# Nanobody variants modelled against Cas2

The target was the CRISPR-associated endoribonuclease Cas2 from Actinomycetes.

Target sequence: MWSMVMFDVPTKTDVDRRNANRFRHFLVDEGFGRVQLSVYAQYYPNGARAVTVLKKIKQNLPPGGDVRILHITDKQWSTASRFSRTKAASIEEKPEVGVVF

Starting nanobody (VHH), numbered sequentially along the chain: QVQLQESGGGLVQPGGSLRLSCAASGFTDDDFMSNWVRQAPEKGLEWVSAITYGSKKIYYKDSVKGRFTVSRDNAKNTLYLQMNSLKPEDAAQYYCAKSFFYTLSSIEYRGQGTQVTVSS

The two are predicted to dock like this:
Amino acid sequence: MWSMVMFDVPTKTDVDRRNANRFRHFLVDEGFGRVQLSVYAQYYPNGARAVTVLKKIKQNLPPGGDVRILHITDKQWSTASRFSRTKAASIEEKPEVGVVF
Amino acid sequence: QVQLQESGGGLVQPGGSLRLSCAASGFTDDDFMSNWVRQAPEKGLEWVSAITYGSKKIYYKDSVKGRFTVSRDNAKNTLYLQMNSLKPEDAAQYYCAKSFFYTLSSIEYRGQGTQVTVSS
């Protein structure tokens, strides 16, 4: 299962830009990869972790920010259409699973 | 101008240890994953390990799990790879790399590398 996070956050002031940077760093620290600008995704082998992650995203959203979260199946992800003017199209694979603390 | 510079490679015997370092400079945003990747002669690039900016998520290739430890010091902008119990198959040019996603194709920056040689 994939969780896709799409957001629109303020970037007008220095404070806004710092808050936006902190939110992106938070997503990367949770294990999200950037698919494209303001679109991040993370793979979960099962859905149990997705609930905890939704809670953390809600708690870390900057003031004035909007976020949408979509959960999609492995099949939906692997069959998604992809077009690029700058790169050859490729299938994005699941990451190798290695969890260390 | 961004730069990644690896160091700490060398010649070791099987079972030996090395610690690699990667100095990063010129990055104004750090929403990349930090990776170690390697390449043996006449082989493709192979992903080894990754760590998030806050060290909250750490990933290893199965064949190095338990032997290698990735870490980072954000105050020094430096990424480390502690390699223990080295085997001949670990011999390669090691690169640090910055990526947005979990695939080799998502690498945006890579250093020039440092050579690790394991000889019996």
């Amino acid at each position: 299962m994939w969780s896709m996070v799409m957001f629109d956050v303020p970037t007008k002031t220095d404070v806004d830009r710092r808050n936006a940077n902190r939110f992106r760093h938070f997503l990367v620290d949770e294990g999200f990869g950037r698919v494209q600008l303001s679109v991040y995704a993370q793979y979960y082998p099962n859905g149990a972790r997705a609930v905890t992650v939704l809670k953390k995203i809600k708690q870390n959203l900057p003031p004035g920010g909007d976020v949408r979260i979509l959960h999609i199946t492995d099949k939906q992800w692997s069959t998604a259409s992809r077009f690029s003017r700058t790169k050859a199209a490729s299938i994005e694979e699941k990451p190798e699973v290695g969890v260390v603390f | 101008q961004v730069q990644l510079q690896e160091s700490g490679g060398g010649l070791v015997q099987p079972g030996g240890s090395l610690r690699l370092s990667c100095a990063a400079s010129g990055f104004t945003d750090d929403d990349f994953m930090s990776n170690w990747v390697r390449q043996a002669p006449e082989k493709g690039l192979e992903w080894v390990s990754a760590i998030t900016y806050g060290s909250k998520k750490i990933y290893y290739k199965d064949s190095v799990k338990g032997r290698f430890t990735v870490s980072r010091d954000n105050a020094k902008n430096t990424l480390y790879l502690q390699m223990n119990s080295l085997k001949p198959e670990d011999a390669a040019q090691y690169y640090c790399a910055k990526s947005f996603f979990y695939t080799l194709s998502s690498i945006e920056y890579r250093g020039q590398g440092t050579q690790v040689t394991v000889s019996s």

All structures and outcomes below were predicted by computation rather than measured, and real binding may differ.

## Round 1: D31K

D31K reversed a charge in CDR1 of the starting design, which had no reliable placement on the target and hence no assignable contacts. The predicted verdict on this variant was detrimental. It could not be placed either, leaving the decline unexplained, and the starting design remained the current lead.

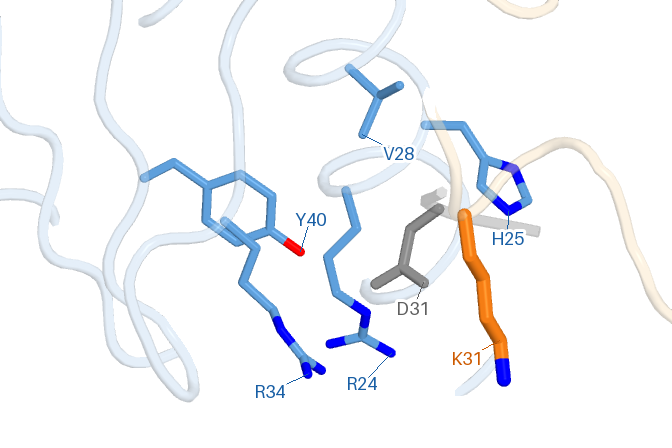
Binder edit D31K, with the old side chain in gray, the new one in orange and target R24, H25, V28, R34 and Y40 in blue. Dashes in these pictures mark polar contacts in a single prediction; only those that persist from model to model count as bonds in the text.

## Round 2: T52K, Y59D, T103N

T52K and Y59D put charges into CDR2, and T103N put an amide into CDR3, all at positions with no known partners. With these edits, the modelled association seemed to deteriorate. The binding mode stayed uncertain, and no single edit could be blamed.

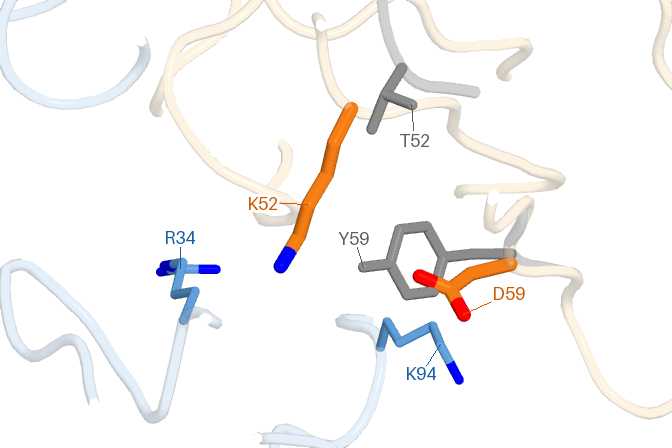
Binder edits Y59D and T52K with target R34 and K94, the old binder laid onto the new pose.

## Round 3: I58F

I58F exchanged a branched CDR2 side chain, whose contacts were unknown, for an aromatic ring. Taken alone, the variant was predicted to bind about as tightly as the current lead. It still lacked a dependable pose and was not carried forward.

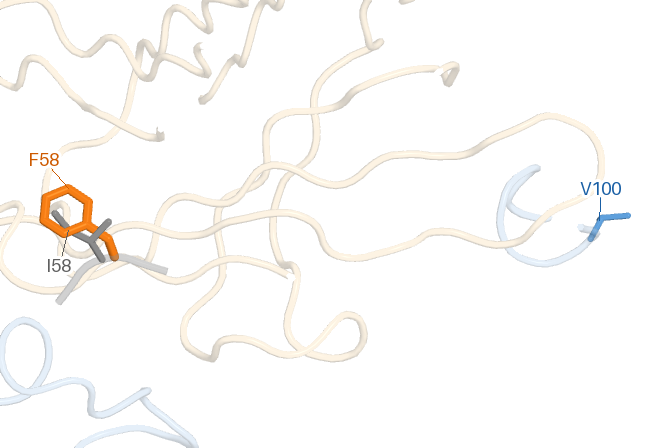
Binder edit I58F with target V100.

## Round 4: M33D, F101M, Y102V

M33D made a hydrophobic CDR1 position acidic, while F101M and Y102V removed rings from CDR3; none of the old residues had established contacts. The computed verdict was unfavorable. Loss of hydrophobic surface may have mattered, but no trustworthy complex emerged to support this.

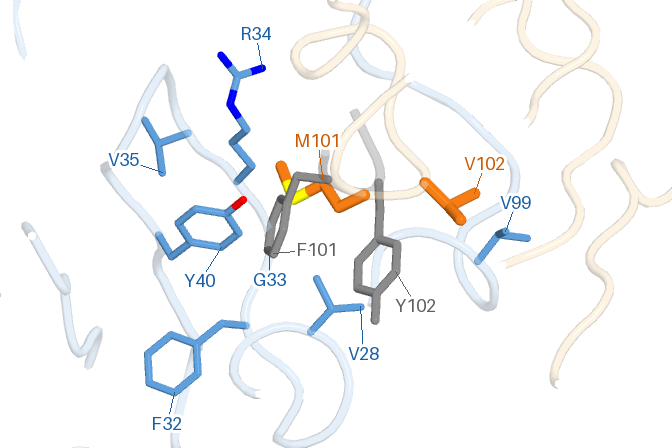
Binder edits F101M and Y102V with target residues including G33, R34 and V99, the old binder laid onto the new pose.

## Round 5: F101G

F101G removed the side chain from binder F101 in CDR3, whose partners were unresolved. With this edit, the predicted association appeared to weaken. The variant could not be positioned with confidence, but the missing ring or glycine's added flexibility was a plausible cause.

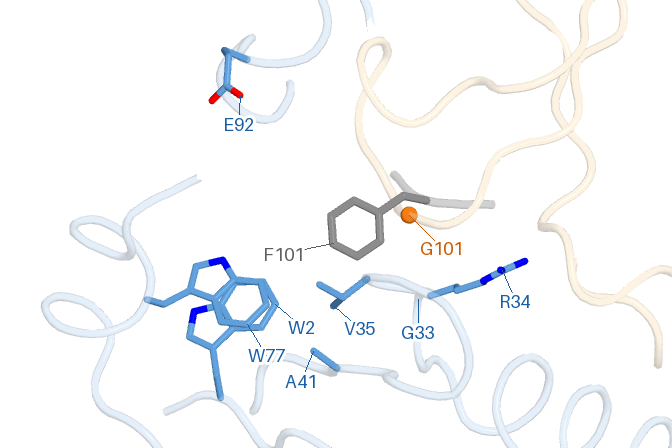
Binder edit F101G with target residues including W2, G33, A41 and E92.

## Round 6: G54T

G54T gave a CDR2 glycine with no defined contacts a small, hydroxyl-bearing side chain. On its own, the variant was expected to bind far more tightly, and it became the current lead. The complex was now confidently modelled, with binder T54 resting against H25 and D29 on a target helix and hydrogen bonding to that aspartate. Threonine probably suited the site by offering both compact packing and a donor for the carboxylate.

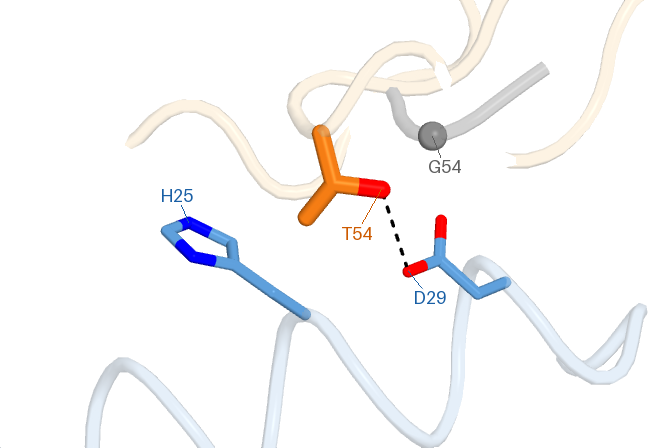
Binder edit G54T with target H25 and D29.

## Round 7: Y102F, T103S

Y102F and T103S trimmed neighboring CDR3 residues. Binder Y102 had touched target loop residues G31, P95 and V99 and hydrogen bonded to the G31 backbone, while binder T103 had touched target P95. The pair was predicted to be beneficial and joined the current lead.

Binder F102 kept target P95 and V99 and formed a backbone-to-backbone hydrogen bond with target E96, which binder S103 also touched. Binder F100 gained contact with target G33, binder F101 met target R34, and binder L104 made a backbone hydrogen bond to target E96. The loop may have settled more closely, though neither edit could be credited separately.

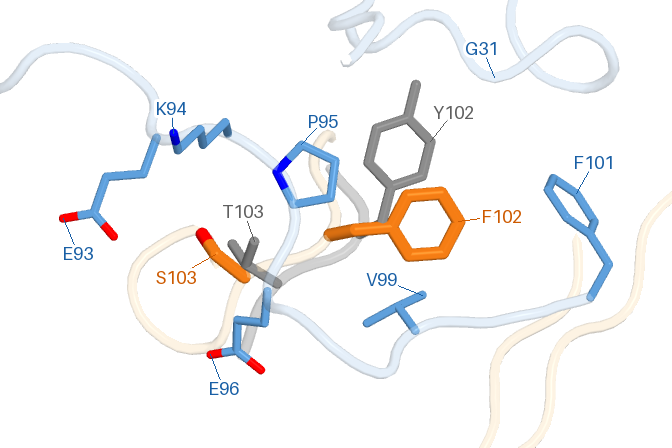
Binder edits Y102F and T103S with target residues including G31, P95, E96 and V99.

## Round 8: Y53S, F100D

Y53S removed a CDR2 ring that lay against target H25, and F100D replaced a CDR3 ring that covered target strand residues G33 and R34. With both edits, the computed association seemed to deteriorate sharply. No reliable pose remained. Lost aromatic packing was a likely cause, and an acid near target R34 apparently did not compensate.

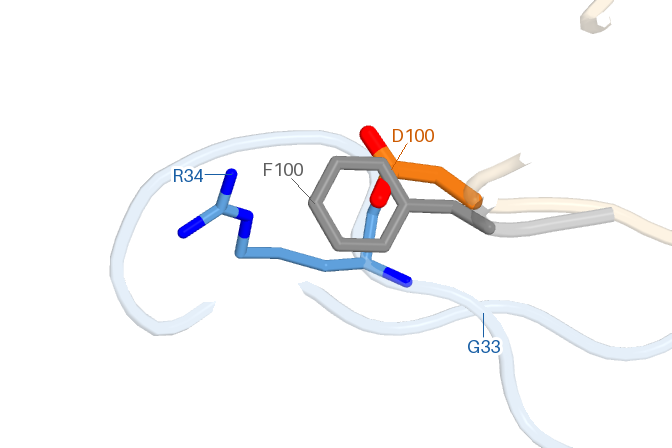
Binder edit F100D with target G33 and R34.

## Round 9: D30S

D30S shortened and neutralized a CDR1 aspartate that had touched and hydrogen bonded to target H25. Taken alone, the variant was predicted to bind far less tightly than the current lead. Its placement became uncertain, suggesting that serine lacked the reach or charge needed to engage the histidine.

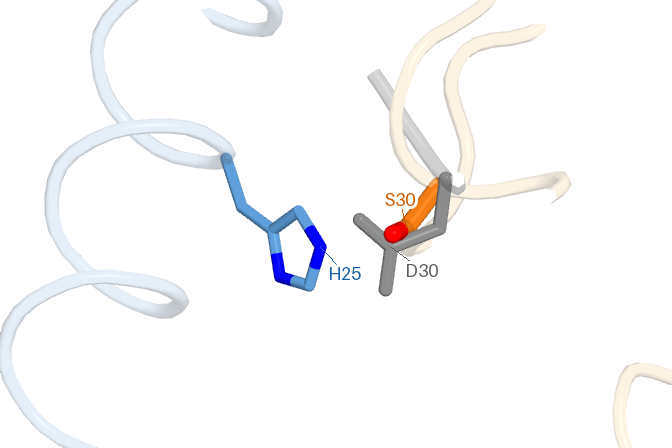
Binder edit D30S with target H25, the variant laid onto the earlier design's pose.

## Round 10: M33I, K57R, F102V

M33I, K57R and F102V altered CDR1, CDR2 and CDR3, respectively. Binder M33 had lacked a consistent partner, K57 had touched target D29 and bonded to its backbone, and binder F102 had met target P95, V99 and the E96 backbone. The modelled verdict was beneficial, and all three edits entered the current lead.

Binder R57 kept the backbone bond and spread across target D29, E30 and G31, still near the like-charged target R49. Binder I33 only grazed target V28, as binder V102 did target P95 and V99. Binder F100 lost target G33, and binder L104 lost its bond to target E96. Arginine's broader packing may have outweighed these losses, but its contribution was not isolated.

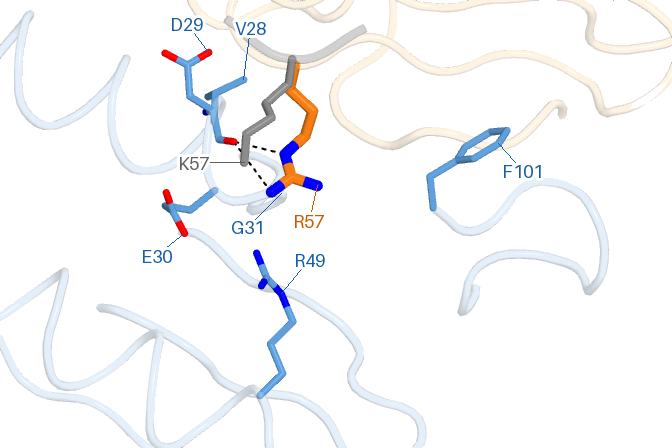
Binder edit K57R with target residues including D29, E30, G31 and R49.

## Round 11: D29E, T52S, Y53L

D29E lengthened the CDR1 acid that formed a salt bridge with target R34. In CDR2, T52S trimmed a residue that touched target V28 and hydrogen bonded to target D29, and Y53L removed the ring beside target H25. With these edits, the predicted association appeared much weaker. The binder lost its defined placement, perhaps because retaining charge, hydroxyl and hydrophobicity did not preserve the required shapes.

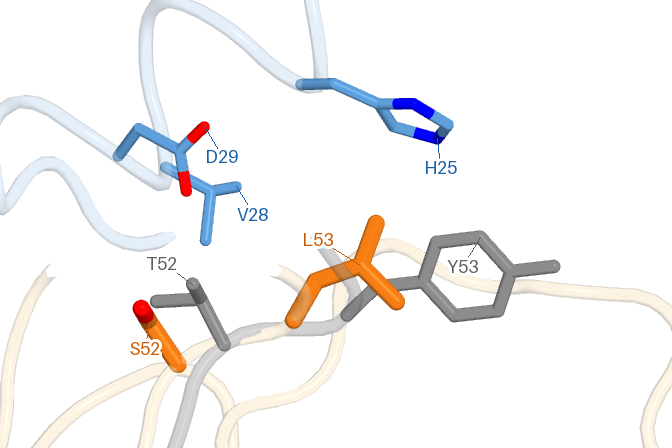
Binder edits T52S and Y53L with target H25, V28 and D29.

## Round 12: D29I, F100M, F101Y

D29I removed the CDR1 charge paired with target R34, and F100M replaced the CDR3 ring against that arginine. F101Y added a hydroxyl to the binder ring contacting target W2, G33 and E92. Taken together, the edits were expected to leave binding far weaker than in the current lead. No credible pose was obtained; the missing salt bridge and altered CDR3 packing could each have contributed.

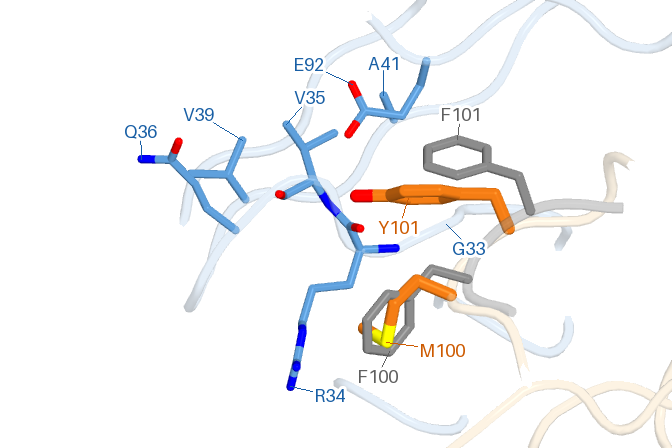
Binder edits F101Y and F100M with target residues including G33, R34, A41 and E92, the variant laid onto the earlier design's pose.

## Round 13: F32L, S55G, V102F

F32L in CDR1 and S55G in CDR2 changed residues without persistent target contacts, while V102F enlarged the CDR3 residue that brushed target P95 and V99. The predicted verdict was strongly detrimental.

Binder L32 and G55 remained unengaged, and F102 lay against target G31, V99 and F101. Binder R57 gained a salt bridge to target E30, and binder D30 and F100 gained backbone hydrogen bonds to target H25 and R34, respectively. These gains did not explain the result; the edits at 32 or 55 may have disturbed the loop conformations.

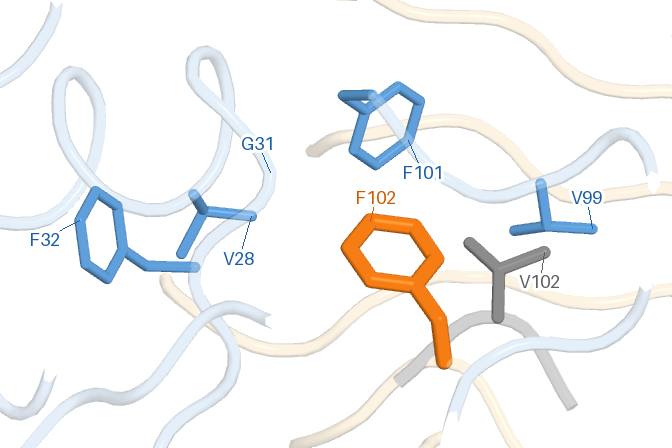
Binder edit V102F with target V28, G31, F32, V99 and F101.

## Round 14: D29E, T52I

D29E extended the CDR1 partner of target R34. T52I removed the hydroxyl from a CDR2 residue that sat against target V28 and D29 and hydrogen bonded to the latter. With this pair, the modelled association seemed to deteriorate greatly.

Binder E29 preserved the salt bridge, whereas I52 retained only target V28. Binder K56 gained a salt bridge to target D29, but binder R57 stopped packing there, and binder S105 lost its hydrogen bond to target E93. The missing hydroxyl was a plausible cause, although D29E could not be excluded.

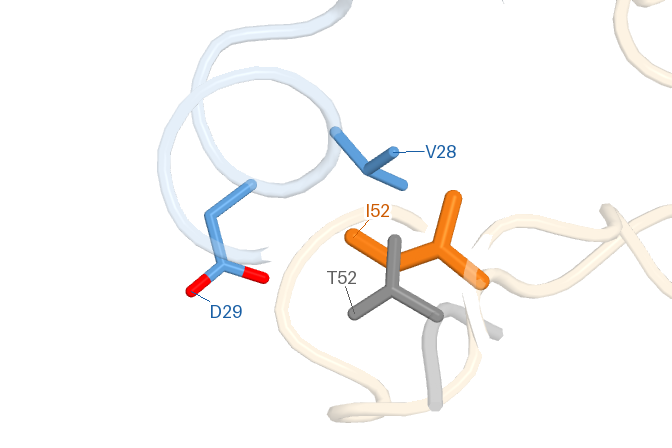
Binder edit T52I with target V28 and D29.

## Round 15: T54V

T54V swapped a hydroxyl for a methyl in the CDR2 residue that touched target H25 and D29 and hydrogen bonded to the aspartate. By itself, the variant was predicted to bind much less tightly than the current lead. Binder V54 kept the packing without the hydrogen bond; binder T52 also stopped packing against target D29, and the bond from binder S105 to target E93 disappeared. Because valine closely matches threonine in shape, the comparison pointed to the hydroxyl as the important feature.

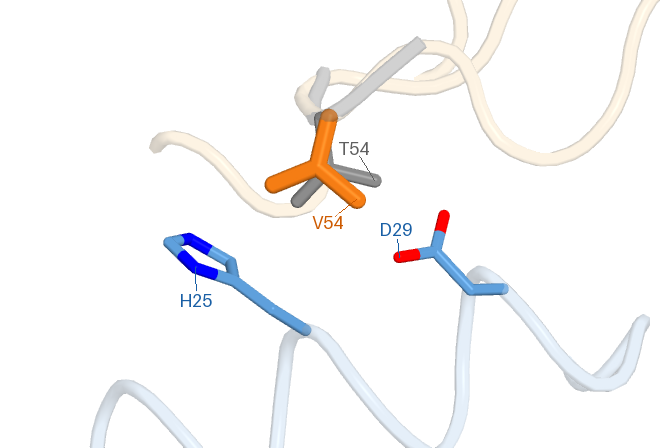
Binder edit T54V with target H25 and D29.

## Round 16: T54L, F101S

T54L placed a larger, nonpolar residue at the CDR2 contact with target H25 and D29, and F101S removed the CDR3 ring that met target W2, G33 and E92. The computed verdict was severely detrimental. The binder could no longer be placed reliably, plausibly because a hydrogen bond and aromatic packing were removed together.

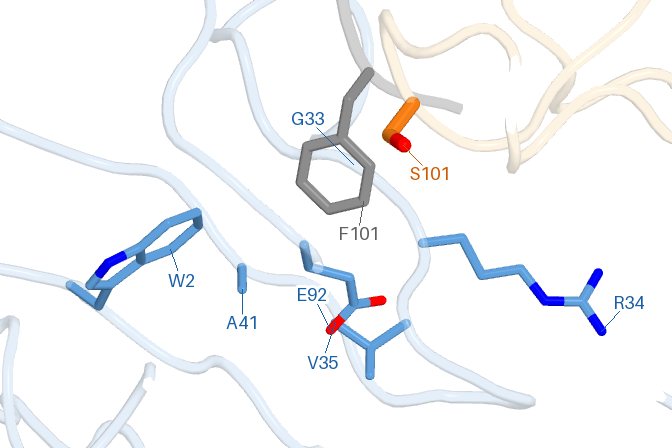
Binder edit F101S with target residues including W2, G33, A41 and E92.

## Round 17: F101Y

F101Y alone added a hydroxyl to the CDR3 ring lying against target W2, G33 and E92. With this edit, the predicted association seemed to weaken.

Binder Y101 kept target W2 and G33, lost E92, and touched A41 while hydrogen bonding to its backbone. Binder R57 gained a salt bridge to target E30 and moved clear of target R49, binder F100 regained target G33, and binder S105 lost its bond to target E93. These mixed changes gave no clear explanation, though burying a hydroxyl may have cost more than its bond returned.

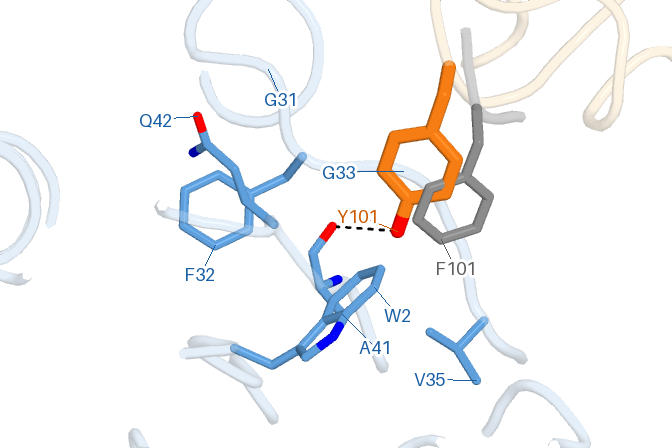
Binder edit F101Y with target residues including W2, G33 and A41.

## Round 18: D29G, Y53N

D29G deleted the CDR1 side chain bridging to target R34, and Y53N replaced the CDR2 ring against target H25 with a small amide. The combined variant was expected to bind far less tightly than the current lead.

Binder G29 had no lasting contact, and N53 only skimmed target H25. Binder D31 and T52 lost packing against target R34 and D29, respectively, and binder S105 lost its bond to target E93. Binder I58 reached target F101, and binder F100 formed a backbone hydrogen bond with target R34, but these gains apparently could not offset the lost salt bridge and packing.

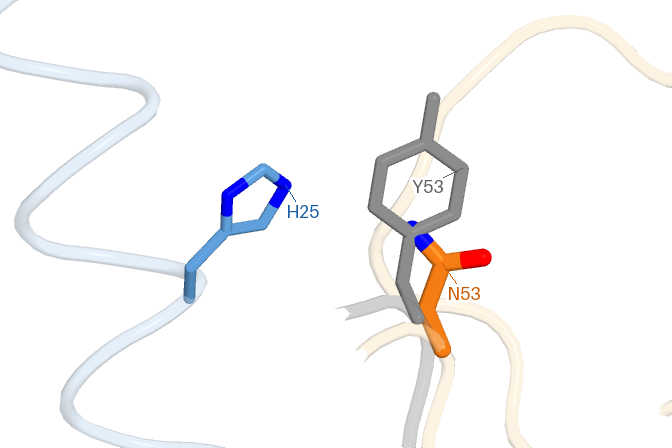
Binder edit Y53N with target H25.

## The best design and the target's preferences

The round 10 variant ranked highest, with a confidently modelled interface and far better predicted binding than the start. It carried M33I, G54T, K57R, Y102V and T103S.

Final sequence: QVQLQESGGGLVQPGGSLRLSCAASGFTDDDFISNWVRQAPEKGLEWVSAITYTSKRIYYKDSVKGRFTVSRDNAKNTLYLQMNSLKPEDAAQYYCAKSFFVSLSSIEYRGQGTQVTVSS

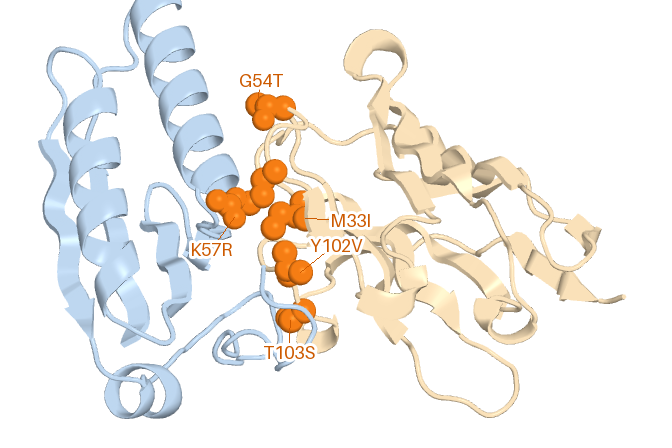
The whole final complex, with the target in pale blue, the binder in pale orange and side chains that differ from the start as orange spheres.

At the target helix bearing H25 and D29, the predictions favored small hydrogen bond donors in CDR2. The evidence was clearest for binder T54, while T52 was only changed alongside other residues. Target H25 was best served by aspartate at binder position 30 and, less certainly, an aromatic ring at 53. Arginine at binder position 57 covered the end of this helix.

Around target R34, the predictions favored aspartates at binder positions 29 and 31 for salt bridges and phenylalanine at 100 for packing, although positions 29 and 100 were never edited alone. At binder position 101, facing target W2, G33 and E92, phenylalanine was preferred to both glycine and tyrosine. Small residues were accommodated at binder positions 102 and 103. Toward the target's C terminus, binder W47 and Y59 met target F101, binder S105 bonded to target E93, and binder E108 paired with target K87.

The predictions argued against nonpolar replacements for the CDR2 threonines, removal or reversal of the CDR1 negative charges, and loss of the rings at binder positions 53, 100 and 101. They favored preserving this arrangement over simply adding contacts.